An arginine on one helix of the target sits in the middle of this binding site, with residues from two nanobody loops gathered around it. The target is FabG, a 3-oxoacyl-(acyl-carrier-protein) reductase from Botryosphaeriaceae. Every structure and outcome here reflects a computer model's view of the interface, not a lab measurement.

Target sequence: MSFARLAGKTAVVTGSSTGIGQAVAFALHTEGAQVVCADLEERRQGSDDTEVPTHEQINKAGGKAIFVQTDVTRADSVKRLVKEAVSHFGRIDIFINNAGVTGQDGSIMLSNEAWDRNFAINARGTSLGCKYAGAQMKKQDQLPSMDRGWIINIAGVQTGSTGESPSKHSLVTDMTQTIAQELRDHDIHVNAITPGYTKMSMPENGLETEEALAAIAKLPEDVAKMVVQLATEESGWMAGNSVSVDSGNATF

Starting nanobody: EVQLQASGGGLVQAGGSLRLSCAASGRTFDDDINAWFRQAPGKEREFVTAIISILGIPSYTDSVKGRFTISRDNAKNTVYLEMNSLKPEDTAVYYCATYVEPDREGSTTIGIEEYWGQGTQVTVSS

The predicted pose of the binder on its target:
């Protein structure tokens, strides 16, 4: 029912040390999953010495988690991530591609310059994650549900402004749809989440700034809720979709 | 270090076709991301298309879908942009770009290096 909807499953989360990835890792743990936290560093850039890494927080809360240092832009690093996850937990059931979605300090509001840099990280990291997680899932036994796995691709955060890089979510969306079709016959479900907020209804005064900041602060938790929804066996009918998460609202 | 040479531009009548090439030299990898951007006079540079080489999956901006095709010839280390059914609004300087792993050891920072070719002019007359 509501207890541990992901009990006995192993989840890998890239970009897990901060922001959306950290919230996703916590939500997966709360639902009973074992979690592999993958990031370049255990802590967000610029944190002080008292910040507790994501995997340690999960372990202190009674969960099971490890950290695997991972550069998602390098194929050998992503291959090693998959190998370490299997070596430690026996299999991979859920793989969350989230690297390059936010700044390394956890900032969700990226400048256009930072967004352009993250475009390539997000696209490359997602493609490598899908390749190696997909390959691993294909050779694993089906779960009792007849599923082999779930891959969830988190695109870069979208604002109401298009900026100078208008097609980043299209790249992740196209990738997701194509890979979902390829993996469908292997009982592997591939979906995307496009986090964002809208400026369309915001006035130019300071009130919109406070409301916008509150929506941005809630976004990691809202994305994490959608990840859990897409990773459950009840979502087996969903594949190749891109779900928008905007200020706590999910759209198809 | 990677160097990119874009070529194949020119003047063409509306409805015509052109093929742009982006030849790469230096360190490149089969899993690079290769992209084309364009900049029309007085406008900002815009994304046209990319191919994610490790998966072989292309992506296109909406205005060129069905008319433009990106491809890569690994033997020649060259990326192509086939442009068909050209329109006057396709007139622009076209730039190729490649996104590669950093060529540095021991870094703990996630990074991708980007390299840009010099542009090639495409002019579509009505």
């Amino acid at each position: 029912m509501s207890f541990a909807r992901l009990a006995g499953k192993t989840a890998v989360v890239t970009g897990s040390s901060t922001g959306i990835g950290q919230a996703v890792a916590f939500a997966l743990h709360t639902e009973g999953a074992q979690v592999v936290c993958a990031d370049l560093e255990e802590r967000r850039q610029g944190s002080d010495d008292t910040e507790v890494p994501t995997h340690e927080q999960i372990n202190k809360a009674g969960g099971k988690a490890i950290f695997v240092q991972t550069d998602v832009t390098r194929a050998d690093s992503v291959k090693r991530l998959v190998k370490e996850a299997v070596s430690h937990f026996g299999r991979i059931d859920i793989f969350i591609n989230n690297a390059g979605v936010t700044g390394q300090d956890g900032s969700i509001m990226l400048s256009n310059e930072a967004w352009d840099r993250n475009f390539a990280i997000n696209a490359r990291g997602t493609s490598l994650g899908c390749k190696y997680a997909g390959a691993q899932m294909k050779k694993q036994d089906q779960l009792p549900s007849m599923d082999r796995g779930w891959i969830i691709n988190i695109a870069g955060v979208q604002t109401g402004s298009t900026g100078e890089s208008p097609s980043k979510h299209s790249l992740v969306t196209d990738m997701t749809q194509t890979i979902a079709q390829e993996l469908r016959d292997h009982d592997i479900h591939v979906n995307a989440i496009t986090p964002g907020y809208t400026k369309m209804s915001m006035p130019e005064n300071g009130l919109e700034t406070e409301e916008a900041l509150a929506a941005i602060a809630k976004l990691p938790e809202d994305v994490a809720k959608m990840v859990v929804q897409l990773a459950t066996e009840e979502s087996g009918w969903m594949a190749g979709n891109s779900v928008s998460v905007d200020s706590g609202n999910a759209t198809f | 270090e990677v160097q990119l040479q874009a070529s194949g531009g020119g003047l063409v009548q509306a409805g015509g076709s052109l093929r742009l090439s982006c030849a790469a030299s230096g360190r490149t990898f089969d899993d690079d991301i290769n992209a084309w951007f364009r900049q029309a006079p007085g406008k900002e540079r815009e994304f046209v298309t990319a191919i994610i080489s490790i998966l072989g999956i292309p992506s296109y901006t909406d205005s060129v879908k069905g008319r433009f095709t990106i491809s890569r010839d690994n033997a020649k280390n060259t990326v192509y942009l086939e442009m068909n059914s050209l329109k006057p609004e396709d007139t622009a300087v076209y730039y190729c770009a490649t996104y590669v792993e950093p060529d540095r050891e021991g870094s703990t920072t996630i990074g991708i290096e980007e390299y840009w070719g010099q542009g090639t002019q495409v002019t579509v007359s009505s």

Numbered sequentially along each chain, the arginine is the target's Arg124, and it forms salt bridges with the binder's Asp31 in CDR1 and Glu101 in CDR3. CDR2 covers a greasy patch around the target's Leu171 and Met175. Each variant is built from the best design so far, the reference, and compared with it.

For this binder, changing leucine 55 to proline and glutamate 101 to aspartate is predicted to hinder binding. In the reference, Leu55 rests on the target's Ser127, Met175 and Ile179, while Glu101 bridges its Arg74 and Arg124. The variant has no reliable pose, but proline may distort CDR2, and aspartate may be too short for both arginines.

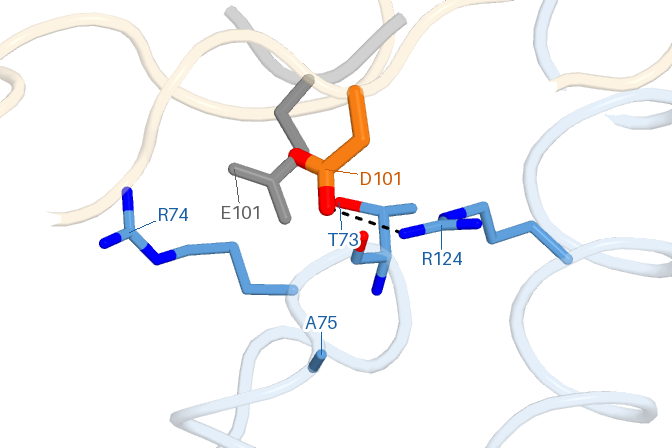
Glutamate 101 to aspartate, with the old side chain gray, the new one orange and target residues, including Arg74 and Arg124, blue. Here and below, any dashes link polar atoms that lie close in one sampled model; only those that persist from model to model count as bonds in the text.

Honestly, changing isoleucine 52 to leucine and serine 59 to arginine looks like a step backward in the model. These CDR2 residues both touch the target's Leu171 in the reference, and Ser59 hydrogen-bonds to its Asp174. The new contacts are uncertain; arginine may be too bulky despite its complementary charge.

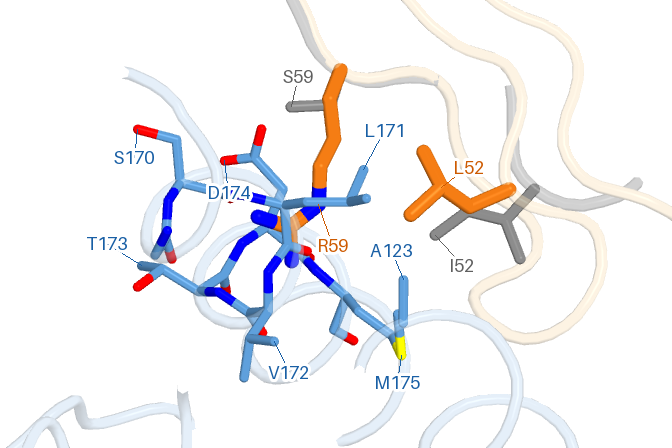
Isoleucine 52 to leucine and serine 59 to arginine, overlaid on the reference pose near target Leu171, Asp174 and Met175.

Modeling suggests that, on changing glutamate 105 and isoleucine 110 to prolines in CDR3, the binder gains affinity. Glu105 has no steady partner, whereas Pro105 grazes the target's Arg74. Position 110 keeps the target's Leu40 but loses its Ile121. Contacts hardly explain the gain, so perhaps the prolines stiffen the loop. This becomes the reference.

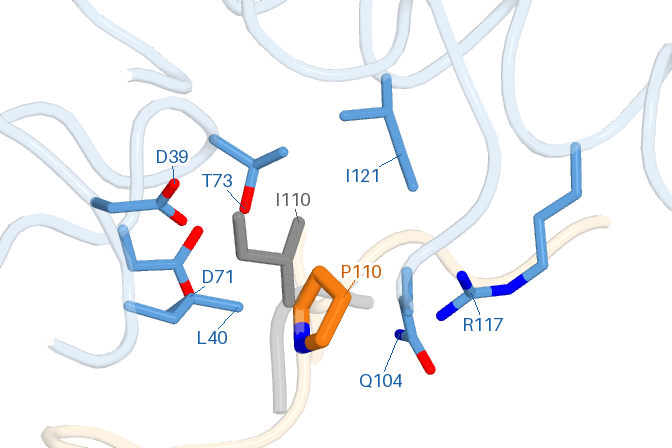
Isoleucine 110 to proline, near target Leu40 and Ile121.

Changing isoleucine 57 to valine and proline 105 to tyrosine is expected to hinder binding. Ile57, in CDR2, lies against the target's Met175, Thr178 and Ile179. The model cannot place the variant with confidence, and either reduced packing or the lost proline could be responsible.

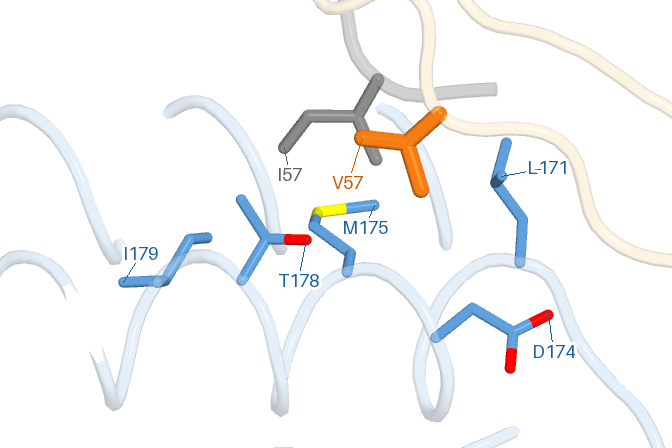
Isoleucine 57 to valine, near target Met175, Thr178 and Ile179.

Changing isoleucine 57 to threonine and glycine 111 to serine looks like a predicted improvement, and both carry forward. Thr57 keeps only the target's Thr178, while Ser111, in CDR3, retains the backbone hydrogen bond to its Thr73. Elsewhere, the binder's Leu55 gains the target's Ile179, and the binder's Asp31 loses its salt bridge. These mixed shifts offer no clear explanation.

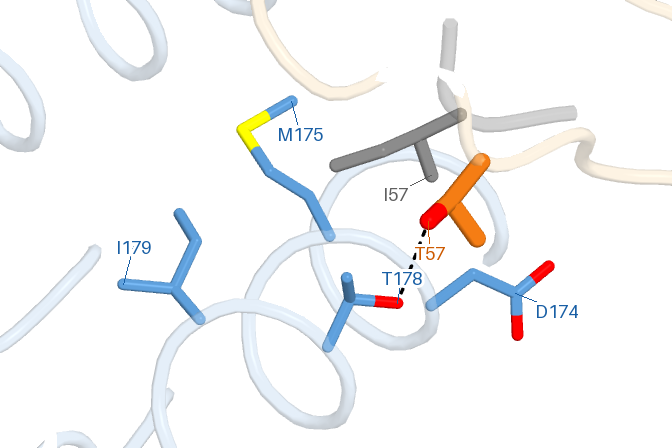
Isoleucine 57 to threonine, near target Met175 and Thr178.

Modeling suggests that, on changing threonine 57 and glycine 106 to phenylalanines, the binder loses much of its affinity. Thr57 sits against the target's Thr178, and Gly106 in CDR3 skims its Asp71. No dependable pose emerges, possibly because one or both spots lack room for a ring.

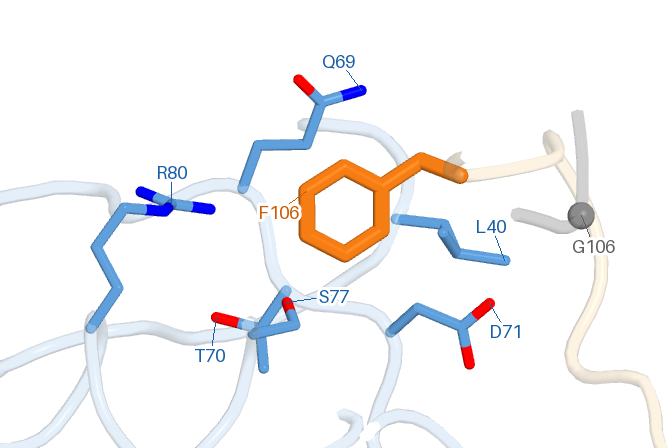
Glycine 106 to phenylalanine, overlaid on the reference pose near target Asp71 and Arg80.

For this binder, changing leucine 55 to tyrosine and threonine 57 to leucine is predicted to hinder binding severely. The original pair covers the target's Met175, Thr178 and Ile179. The replacements cannot be placed reliably, which hints that this greasy surface is particular about shape.

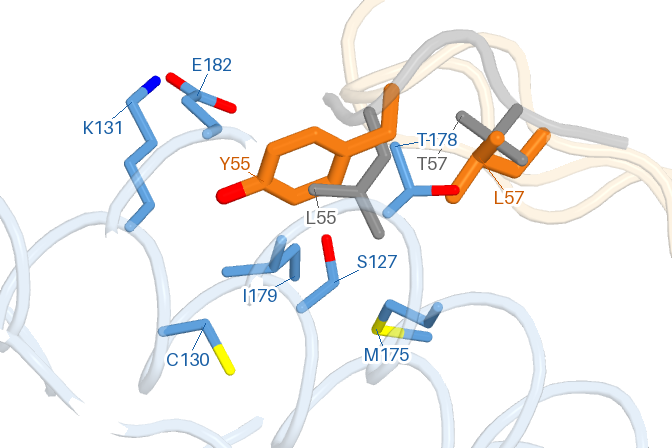
Leucine 55 to tyrosine and threonine 57 to leucine, near target Met175, Thr178 and Ile179.

Changing isoleucine 52 and proline 58 to threonines looks like a step backward in the model. Position 52 still meets the target's Leu171 and position 58 still brushes its Asp174, while the binder's Thr57 shifts from the target's Thr178 to Met175. A hydroxyl at 52 may suit these oily surroundings poorly.

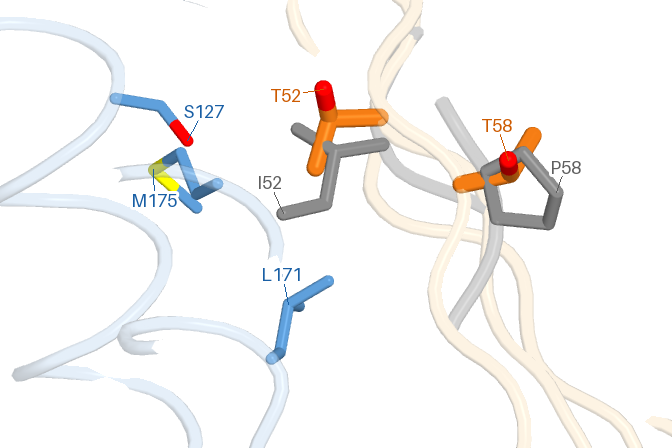
Isoleucine 52 and proline 58 to threonines, with target Leu171 and Met175.

On changing proline 102 to phenylalanine and serine 111 to isoleucine, modeled affinity drops sharply. In the reference, these CDR3 residues make backbone hydrogen bonds to the target's Arg74 and Thr73, respectively. The variant's pose is unresolved, but bulkier side chains could prevent that close approach.

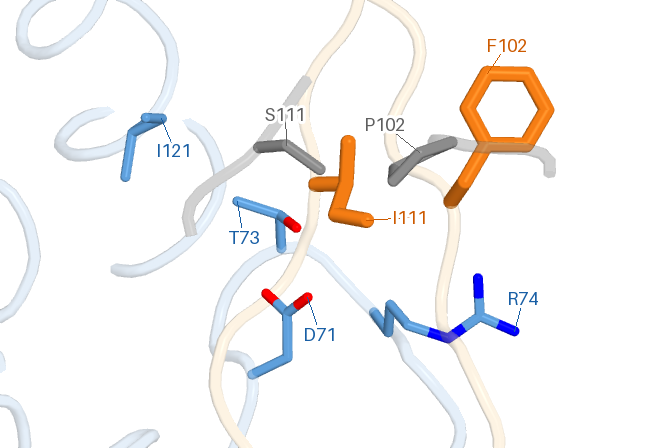
Proline 102 to phenylalanine and serine 111 to isoleucine, overlaid on the reference pose near target Thr73 and Arg74.

For this binder, changing isoleucine 52 to valine and proline 58 to threonine is predicted to help binding greatly, making this the reference. Position 52 moves from the target's Leu171 to Met175, while Thr58 stays peripheral. The binder's Leu55 trades the target's Ile179 for Cys130, and the binder's Thr57 settles against the target's Asp174 and Met175.

This variant differs from the earlier double threonine only at position 52, where a methyl replaces a hydroxyl. That points to a preference for a nonpolar side chain, though Thr58's own contribution remains unknown.

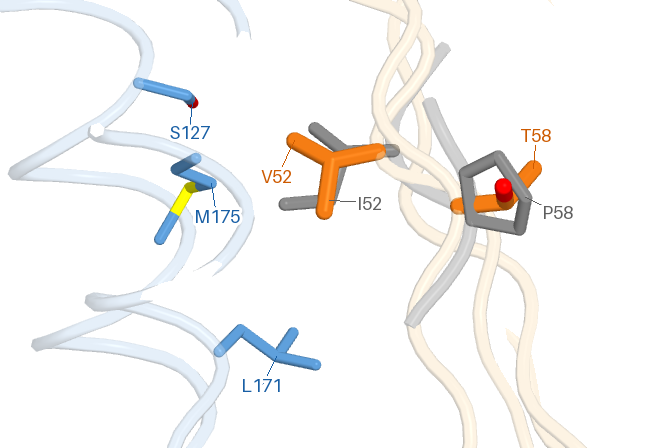
Isoleucine 52 to valine and proline 58 to threonine, with target Leu171 and Met175.

Honestly, changing aspartate 103 to serine and proline 105 to tyrosine looks like a big step backward in the prediction. Asp103 lightly touches the target's Arg74, and Pro105 now leans on it. With no trustworthy new pose, lost negative charge and lost CDR3 stiffness are both plausible causes.

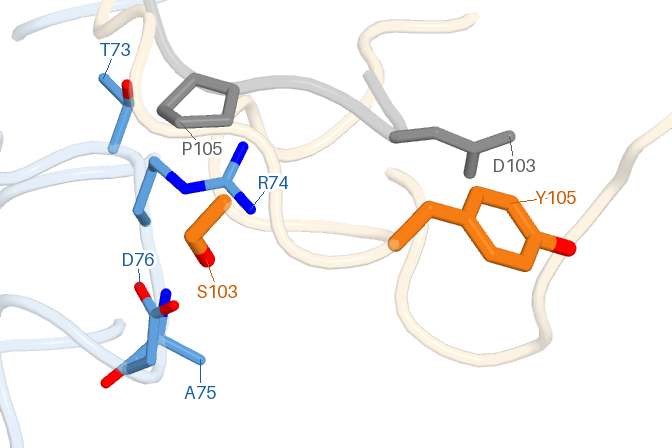
Aspartate 103 to serine and proline 105 to tyrosine, overlaid on the reference pose near target Arg74.

Modeling suggests that, on changing threonine 57 to isoleucine and arginine 104 to histidine, the binder loses affinity. Ile57 touches the target's Met175 and Thr178 but gives up threonine's hydrogen bond to the latter, which may explain the loss. Position 104, in CDR3, only grazes the target's Arg74 either way.

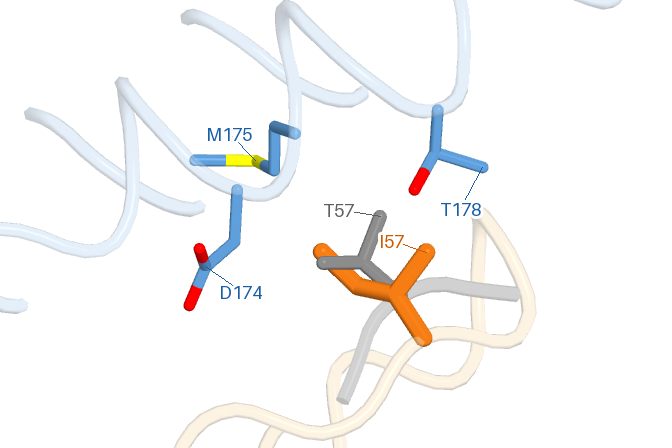
Threonine 57 to isoleucine, near target Asp174, Met175 and Thr178.

Changing serine 59 and tyrosine 99 to aspartates is expected to hinder binding badly. Ser59 hydrogen-bonds to the target's His169 and Asp174, and Tyr99 in CDR3 lies on its Phe119 and Ala120. The variant finds no convincing pose. One new carboxylate would presumably face a like charge, and the other a nonpolar surface.

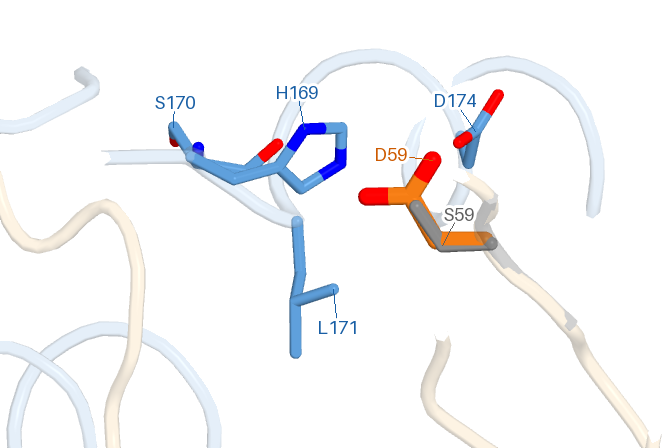
Serine 59 to aspartate, overlaid on the reference pose near target His169 and Asp174.

Changing proline 105 to glutamate and serine 111 to glutamine looks like a wash in the model, so the reference stays. Glu105 remains against the target's Arg74 and adds a salt bridge to its Arg80. Gln111 loses serine's hydrogen bonds to the target's Asp71 and Thr73. The two effects may cancel.

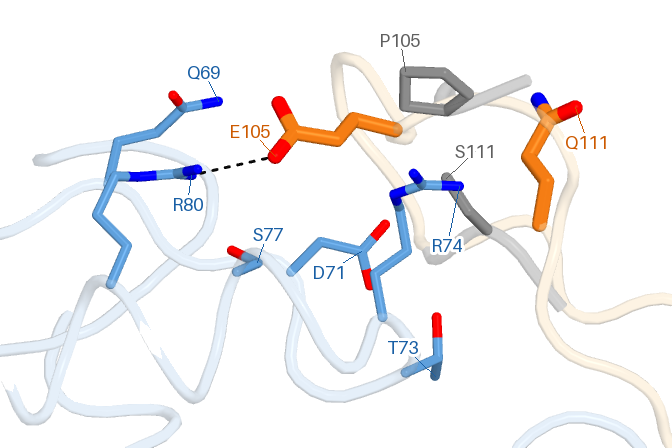
Proline 105 to glutamate and serine 111 to glutamine, near target Asp71, Arg74 and Arg80.

On changing aspartate 31 to phenylalanine and isoleucine 112 to leucine, computed affinity falls steeply. Asp31 now pairs with the target's Lys131, while Ile112 in CDR3 nestles among its Thr73, Ala120 and Arg124. The new arrangement is unclear, so the lost charge, the altered branching or both could matter.

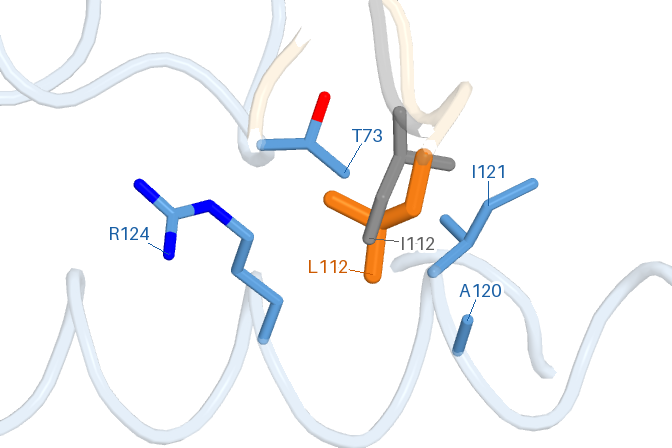
Isoleucine 112 to leucine, overlaid on the reference pose near target Thr73, Ala120 and Arg124.

For this binder, changing valine 52 to isoleucine and glutamate 101 to proline is predicted to hinder binding. Ile52 returns to the target's Leu171, and the binder's Thr57 loses its contacts. Pro101 touches the target's Arg124 but cannot form glutamate's salt bridges. The binder's Asp31 regains its bridge to that arginine, apparently without making up the difference.

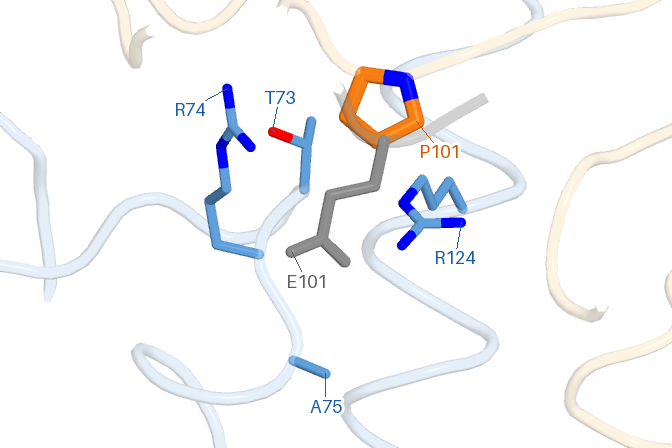
Glutamate 101 to proline, near target Arg74 and Arg124.

Changing proline 105 to arginine and threonine 108 to glycine looks like a predicted step backward. Arg105 gains a salt bridge to the target's Asp71 but sits beside its positively charged Arg74. Position 108 stays marginal, and the binder's Glu101 loses a hydrogen bond to the target's Ala75 backbone. Repulsion and a looser CDR3 may outweigh the new bridge.

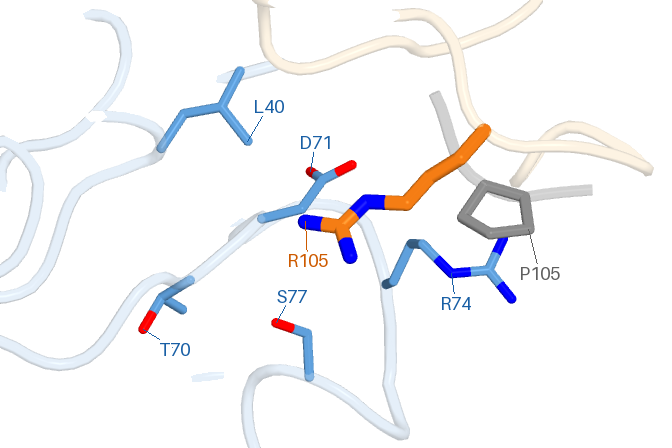
Proline 105 to arginine, near target Asp71 and Arg74.

The best design overall carries Val52, Thr57, Thr58, Pro105, Pro110 and Ser111. It is predicted to bind far better than the starting nanobody, with a confidently modeled interface.

Final nanobody: EVQLQASGGGLVQAGGSLRLSCAASGRTFDDDINAWFRQAPGKEREFVTAIVSILGTTSYTDSVKGRFTISRDNAKNTVYLEMNSLKPEDTAVYYCATYVEPDRPGSTTPSIEEYWGQGTQVTVSS

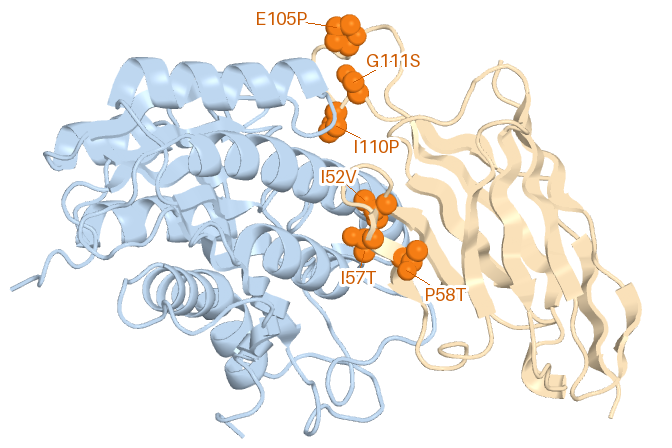
The whole final complex, with the target pale blue, the binder pale orange and side chains that differ from the start as orange spheres.

Around the target's Met175, the predictions favor a compact CDR2: small, nonpolar valine at 52, leucine at 55, and small hydroxyl side chains at 57 and 59 that hydrogen-bond to the target's Thr178, His169 and Asp174. The binder's Ile33, Phe47, Ile54, Tyr99 and Ile112 supply further packing.

The target's Arg74, Arg124 and Lys131 appear to want acidic partners, provided by the binder's Glu101 and Asp31. Nearby, the favored CDR3 has prolines at 102, 105 and 110 and a hydrogen-bonding serine at 111, although glutamate at 105 with glutamine at 111 does about as well.

Because changes come in pairs, most single-position preferences are inferences. Still, the predictions argue against adding aromatic rings to these loops, putting a hydroxyl at 52, removing the acidic anchors, or placing a new charge beside a like charge on the target.